# A nanobody against a bacterial N-acetyltransferase

The starting design is a nanobody that meets a bacterial N-acetyltransferase family protein with both its loops and its framework. All structures and binding outcomes here are computed, not measured.

Target: MKNKVEIIEATSADFHAIAMIYNEFIALGTATMDETLKTADDIAGWCQKFHDREKLYVLKEEDTTIGWGIIKRYSDREGYRFACETAVYITASQVGKGYGTMMKKHLIASCKKLNYKHLIAKIFANNKGSIAYNLNLGYTIVGTQQQIGFKNDRWQDVVIMQYIID

Starting nanobody: QVQLVESGGGSVQAGGSLRLSCAASGVTSSIFLMGWFRQAPGKQREFVAAINLLSGSTYYADSVKGRFTITRDNAKNTMYLQMDSLKPEDTAVYYCNAAAMLSKSTARKYWGQGTQVTVSS

Here is the predicted structure of the unmutated complex.
């Protein structure tokens, strides 16, 4: 049976699901530098602080939120106004089904509409799957930041990837 | 509040098995994820295994896949870690961990006191 899948801008009804998905990664110590579990109020706080060119999307299978994606401005400094960071989180039970690629394609299209020209992804160096699917989408590797983060009493390397919109 | 009590640690020869238990009490309906971390002397704490209590999904560190199995007993608020084919490098203090969503504004992690596992060659 083929389930309906859609990506839409998040509303307050999605904030609990976004927090729960993010907390999978926070609790495991993977894919994020955040260490504090998030709540629906925390997600609401993100959205309250958003600039007009910052967006939060959810990926839904039927009416169930199974993933989310975010566009954040790279910096408040004016020279960076065409640069943004993108991130995608898919609930672990749904990984490997192309949903990460689907969300990232949506974020790229949204970034074009928001007049960004340079997209950045920051990926834990041991996350081979995320690096591979971003390469397949046309991202390129800028480099590896050695020991840039510290989590679970362990230094973490981060691969910086970029996508240039023509 | 949530309290976590580990049991089942001990000493075993390489190749042997142990089963760790973690019993949760208190506001247990708010727990959405339970798991195990371990820390050997002079080493950093590392993730071992976890189970999502809502979806049933399980997660394992590469170093333990195929040897360790995490399960839960829905009726007892108890999580188990079956550790088979134990190796000396599995020697560590094992900590039970739980993540709870207490309200729309409060989420917390809880840790047990730890239980020693020693694997001798």

Numbering runs sequentially along each chain, not by an antibody scheme. The nanobody's CDR1 rests on a target helix at Met20, Asn23 and Ala27. Its framework Phe47 and CDR2 Tyr59 cover the target's Leu28, while its Gln44 reaches the target's Asp153 and Arg154. CDR3 follows the target from Glu35 to Asp41.

Each step mutates the nanobody and is compared with the reference, the best design so far.

## The CDR3 loop and the edge of CDR2

Q: Ser103 grazes the target's Thr39, and Ser105 rests against its Asp41. What follows from changing serine 103 to asparagine and serine 105 to arginine?

A: The variant is expected to be a weaker binder. Arg105 forms a salt bridge with the target's Asp41 and the nanobody's Arg45 meets the target's Asp153, but the nanobody's Lys104 loses its packing and backbone hydrogen bond with Asp41. That loss may outweigh the gains.

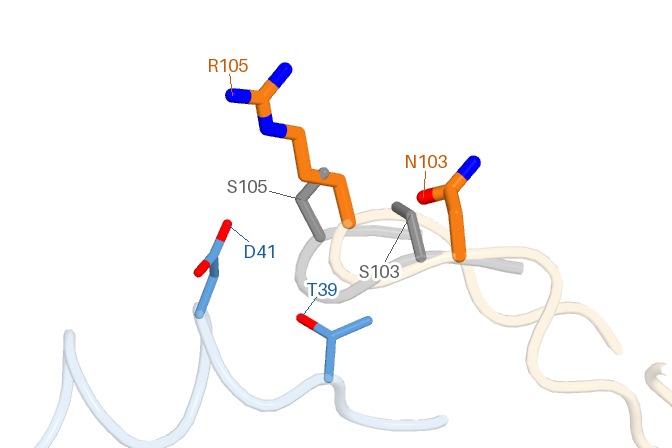
Serine 103 to asparagine and serine 105 to arginine near the target's Thr39 and Asp41, with old side chains gray, new ones orange and target residues blue. Throughout, dashed lines are the polar contacts of just the one model drawn; the text counts only contacts that most of the models share.

Q: What about serine 103 to arginine alone, at that light contact with the target's Thr39?

A: This is expected to be a much weaker binder, with no reliable placement on the target. So small a contact cannot explain it; perhaps serine helps shape the loop.

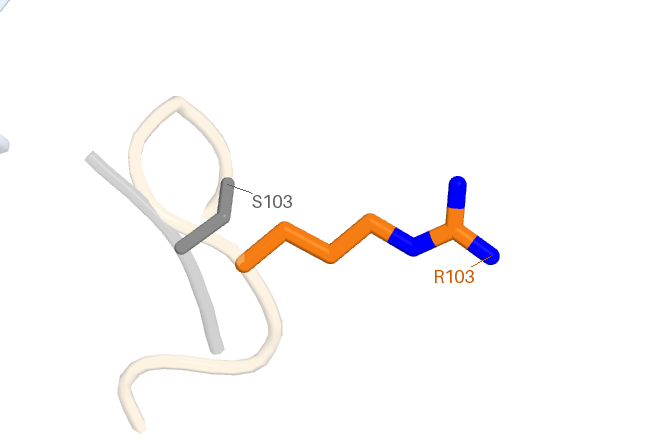
Serine 103 to arginine, with no target residue near enough to draw.

Q: In CDR2, Asn52 only brushes the target's Glu24. How does asparagine 52 to glycine fare?

A: A much weaker binder is expected, and the complex takes no dependable shape. Asparagine may support CDR2 through hydrogen bonds that glycine cannot supply.

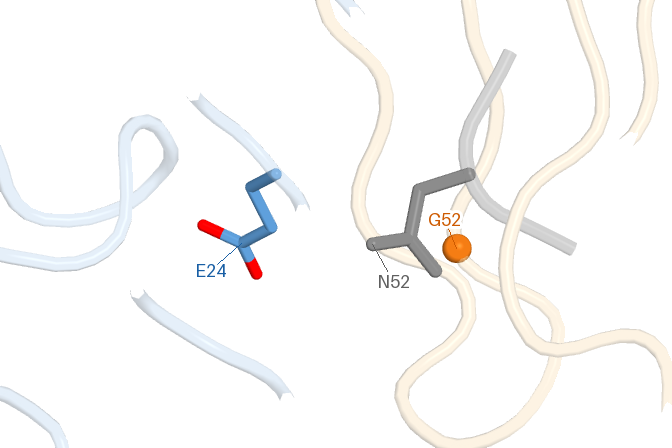
Asparagine 52 to glycine beside the target's Glu24.

Q: Arg108 just reaches the target's Leu37. What does arginine 108 to lysine do?

A: It is expected to be a binder of about equal strength, so the reference stays. Lysine keeps both the charge and the faint contact, which probably makes the exchange easy.

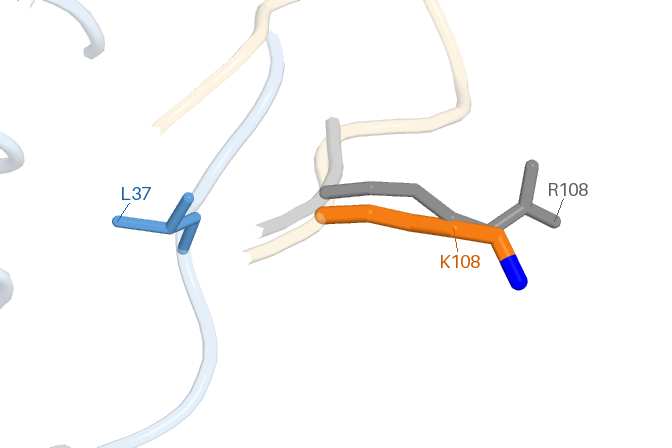
Arginine 108 to lysine near the target's Leu37.

## CDR1 and the neighboring loops

Q: Phe32 lies on the target's Met20 and Asn23, while Lys109 lies on its Leu37 and hydrogen-bonds to its Glu35 backbone. What happens with phenylalanine 32 to leucine and lysine 109 to aspartate?

A: The pair is expected to give a far weaker binder, without a convincing docked position. Leucine offers the helix less surface, and aspartate brings negative charge near the target's Glu35. Either could be responsible.

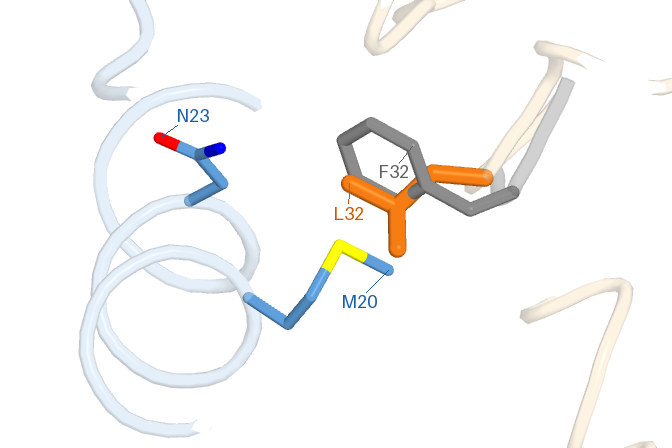
Phenylalanine 32 to leucine, laid onto the earlier design's pose, with the target's Met20 and Asn23.

Q: Back at the edge of the target's Thr39, how does serine 103 to proline turn out?

A: We expect a much weaker binder, and no trustworthy complex emerges. Proline restricts the backbone and removes serine's hydroxyl, either of which could disturb the loop.

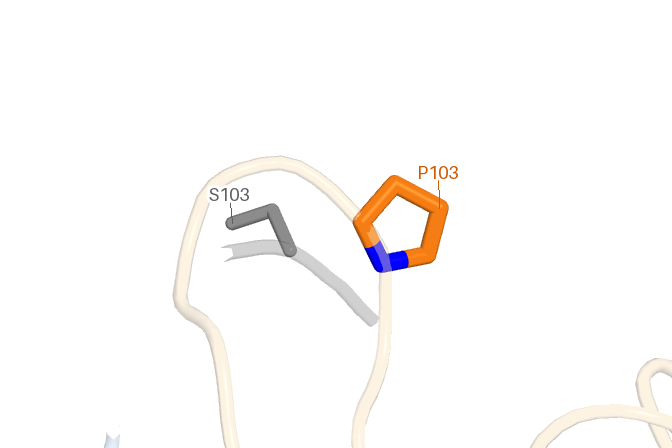
Serine 103 to proline, with no target residue within drawing range.

Q: Asn52 and Arg108 lightly touch the target's Glu24 and Leu37, respectively. What if we combine asparagine 52 to threonine with arginine 108 to lysine?

A: The combination is expected to be a weaker binder. Thr52 has no consistent target contact and Lys108 still skims Leu37, while the nanobody's Met101 picks up the target's Ala19. Since the lysine alone made little difference, suspicion falls on the loss of asparagine.

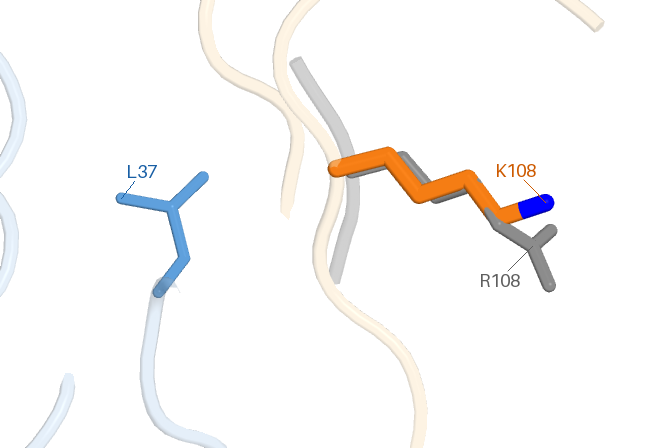
Arginine 108 to lysine beside the target's Leu37.

Q: Phe32 covers the target's Met20 and Asn23, and Tyr59 its Leu28 and Ala92. What comes of phenylalanine 32 to tryptophan with tyrosine 59 to arginine?

A: This design is expected to be a stronger binder and becomes the reference, carrying both mutations forward. Trp32 keeps the old contacts and extends to the target's Glu24, while Arg59 retains tyrosine's partners. A broader ring on the helix is a plausible reason, though neither mutation is tested alone.

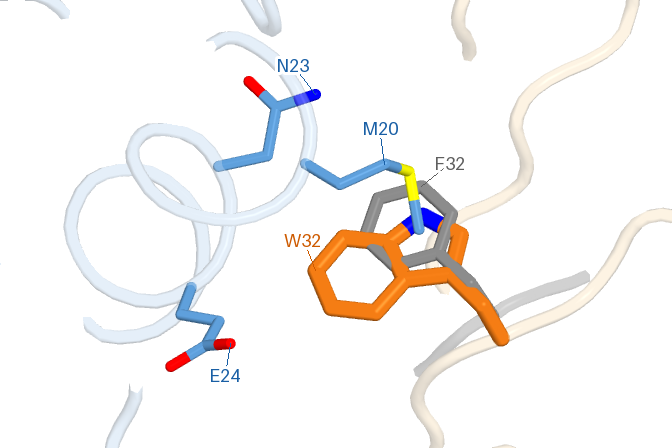
Phenylalanine 32 to tryptophan against the target's Met20, Asn23 and Glu24.

Q: Leu33 now only grazes the target's Ala27, and Ser105 sits against its Asp41. What do leucine 33 to asparagine and serine 105 to leucine produce?

A: The expected result is a far weaker binder whose position is uncertain. A polar group arrives beside a nonpolar residue, and a greasy group beside an acid; both are possible mismatches.

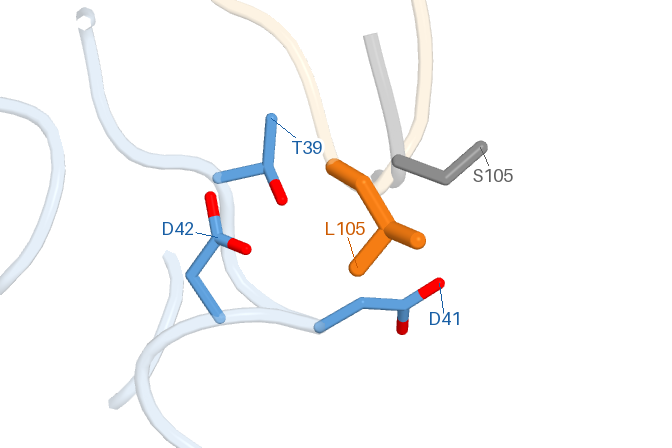
Serine 105 to leucine, laid onto the earlier design's pose, near the target's Thr39, Asp41 and Asp42.

## CDR3 along the target's Leu37 to Asp41

Q: With Ser103 brushing the target's Thr39 and Ser105 on its Asp41, what is the effect of serine 103 to leucine plus serine 105 to alanine?

A: The variant is expected to be a much weaker binder and finds no settled fit. Both hydroxyls flanking the nanobody's Lys104 are gone, which may unsettle this polar stretch.

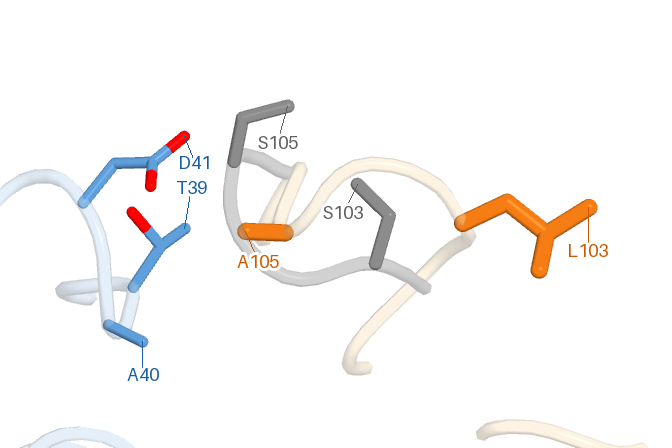
Serine 103 to leucine and serine 105 to alanine, with the target's Thr39, Ala40 and Asp41.

Q: Lys104 hydrogen-bonds through its backbone to the target's Thr39, Ala40 and Asp41, and also leans on Asp41. What does lysine 104 to asparagine change?

A: A far weaker binder is expected. The backbone bonds survive, but Asn104 leans on the target's Ala40 instead of Asp41. The long, positive side chain beside that acid therefore seems to matter in its own right.

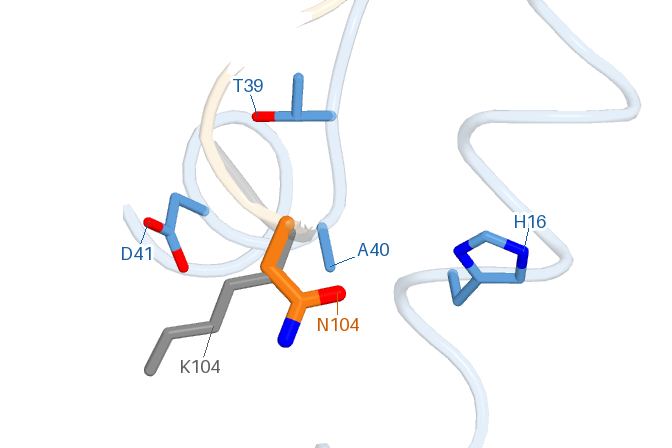
Lysine 104 to asparagine among the target's His16, Thr39, Ala40 and Asp41.

Q: Ser55 is at the fringe of the target's Ser93, and Ala107 sits on its Leu37. How do serine 55 to threonine and alanine 107 to valine perform?

A: Together they are expected to make a much weaker binder, with no credible docking. Valine's branches might crowd the spot where CDR3 meets the target, but threonine could also be at fault.

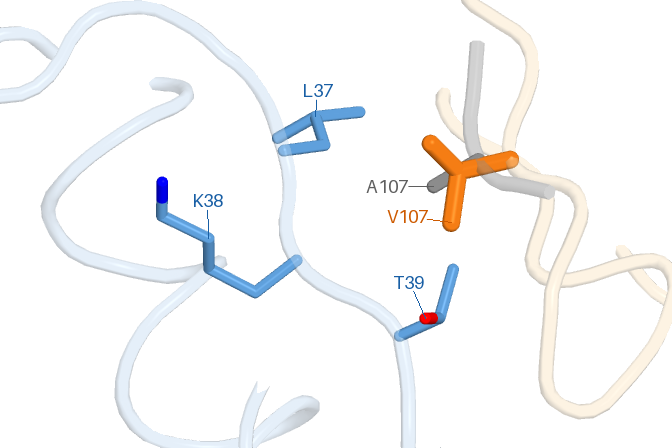
Alanine 107 to valine beside the target's Leu37, Lys38 and Thr39.

Q: What does serine 105 to leucine do by itself, next to the target's Asp41?

A: It too is expected to be a much weaker binder that cannot be placed reliably. This mutation could thus account for the earlier result without any effect from position 33. Leucine is probably too bulky or too nonpolar here.

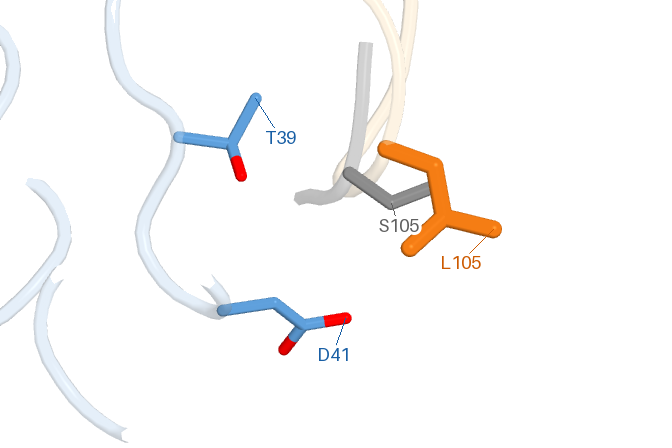
Serine 105 to leucine near the target's Thr39 and Asp41.

## Around the target's Ala27, Leu28 and Leu37

Q: Ser57 rests on the target's Ser93, and Lys109 contacts its Leu37 and its Glu35 backbone. Where do serine 57 to threonine and lysine 109 to leucine take us?

A: The design is expected to be a stronger binder, and both mutations enter the reference. Thr57 stays on Ser93. Leu109 gives up the hydrogen bond but remains on Leu37, and the nanobody's Phe37 now meets the target's Leu28. Better hydrophobic packing may explain the gain, though threonine's share is unknown.

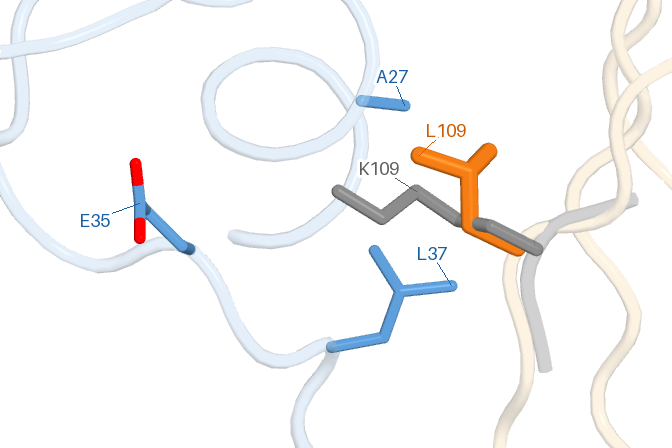
Lysine 109 to leucine with the target's Ala27, Glu35 and Leu37.

Q: Ser105 lies against the target's Asp41, and Ala107 against its Leu37. What results from serine 105 to threonine and alanine 107 to asparagine?

A: We expect a far weaker binder. Asn107 keeps the Leu37 contact, but Thr105 only skims the target's Thr39 and Asp41. The nanobody's Lys104 stops packing on Asp41, and its Leu109 leaves Leu37. The larger side chains may be lifting the loop.

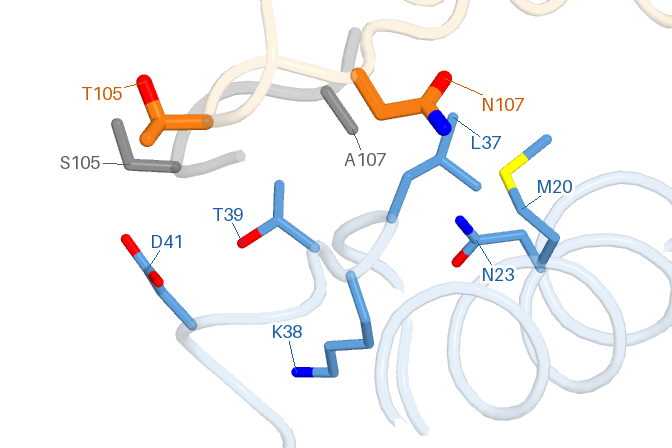
Serine 105 to threonine and alanine 107 to asparagine, with the target's Met20, Asn23, Leu37, Lys38, Thr39 and Asp41.

Q: Met101 nestles against the target's His16, Met20 and Thr39. How does methionine 101 to glutamine compare?

A: It is expected to be neither a stronger nor a weaker binder, and methionine stays. Gln101 keeps the target's Met20, trading the other contacts for hydrogen bonds to its Asn23 and its Lys38 backbone. The new bonds apparently balance the lost packing.

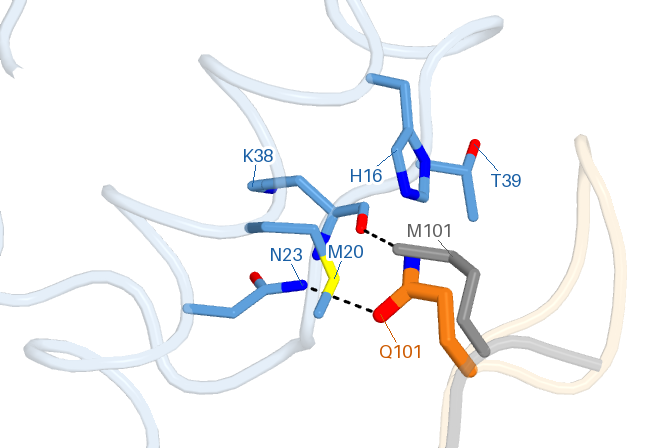
Methionine 101 to glutamine among the target's His16, Met20, Asn23, Lys38 and Thr39.

Q: At the base of CDR3, Asn97 makes slight contact with the target's Ala27. What about asparagine 97 to methionine?

A: A stronger binder is expected, and this becomes the reference. Met97 lightly touches both Ala27 and Leu28 of the target. Such faint contacts explain little, but a nonpolar side chain plausibly suits this patch better than an amide.

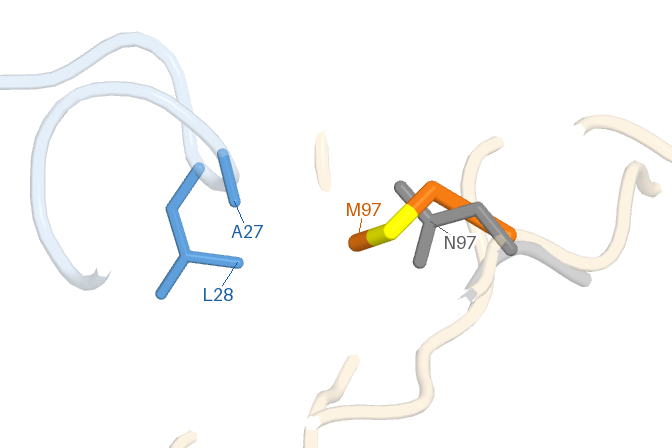
Asparagine 97 to methionine near the target's Ala27 and Leu28.

Q: Lys104 now has a salt bridge to the target's Asp41 and backbone bonds to its Thr39 and Asp41, while Ala107 rests on its Leu37. What happens with lysine 104 to glutamine and alanine 107 to methionine?

A: The variant is expected to be a much weaker binder, and the nanobody shifts. Gln104 merely brushes the target's Thr39, while Met107 spans its Ala27 and Leu37. The nanobody's Trp32, Leu33 and Arg59 gain contacts, but its Gln44 leaves the target's Asp153 and its Met101 leaves His16. Lost charge, added bulk or both may displace CDR3.

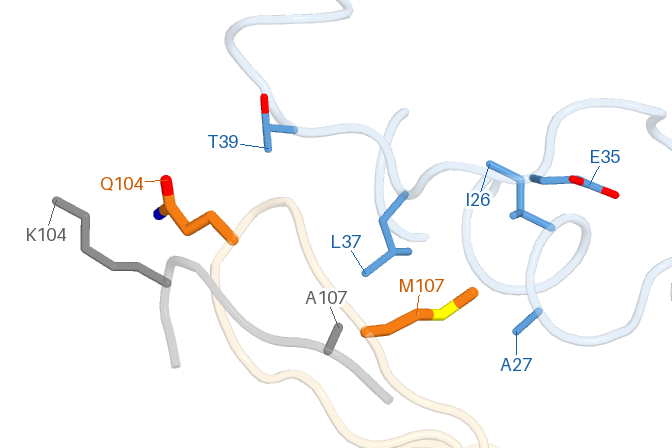
Lysine 104 to glutamine and alanine 107 to methionine, with the old binder laid onto the new pose near the target's Ile26, Ala27, Glu35, Leu37 and Thr39.

## What this target asks of a binder

The best design carries Trp32, Thr57, Arg59, Met97 and Leu109. It is expected to be a much stronger binder than the start, and its interface is predicted with confidence.

Final nanobody: QVQLVESGGGSVQAGGSLRLSCAASGVTSSIWLMGWFRQAPGKQREFVAAINLLSGTTRYADSVKGRFTITRDNAKNTMYLQMDSLKPEDTAVYYCMAAAMLSKSTARLYWGQGTQVTVSS

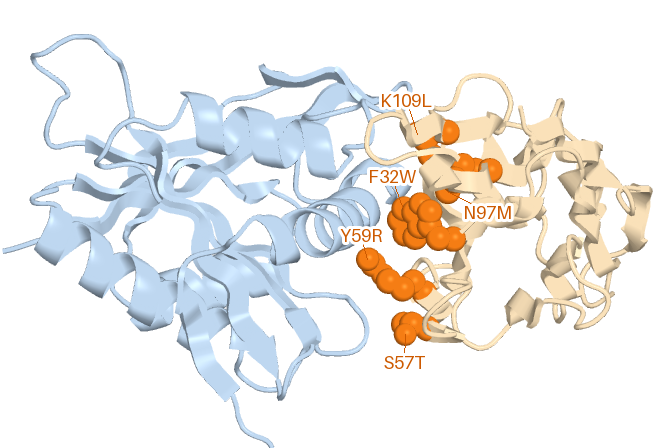
The final complex, with the target pale blue, the binder pale orange and side chains that differ from the start as orange spheres.

The predictions favor a large aromatic at nanobody position 32, over the target's Met20, Asn23 and Glu24. They also favor nonpolar side chains at 97 and 109, near the target's Ala27, Leu28 and Leu37. The nanobody's Phe37, Phe47, Ala50 and Arg59 surround that Leu28, its Thr57 meets the target's Ser93, and its Gln44 hydrogen-bonds to the target's Asp153 and Arg154. Of the retained mutations, only Met97 is tested alone.

In CDR3, the predictions favor lysine at 104 against the target's Asp41, serines on either side, and a small alanine at 107, although 107 is only ever changed alongside another position. Position 101 accepts methionine or glutamine, and 108 accepts arginine or lysine. The changes to avoid are removing the charge at 104, adding bulk around it, and replacing the nanobody's Asn52 or Ser103 simply because they make so little contact with the target.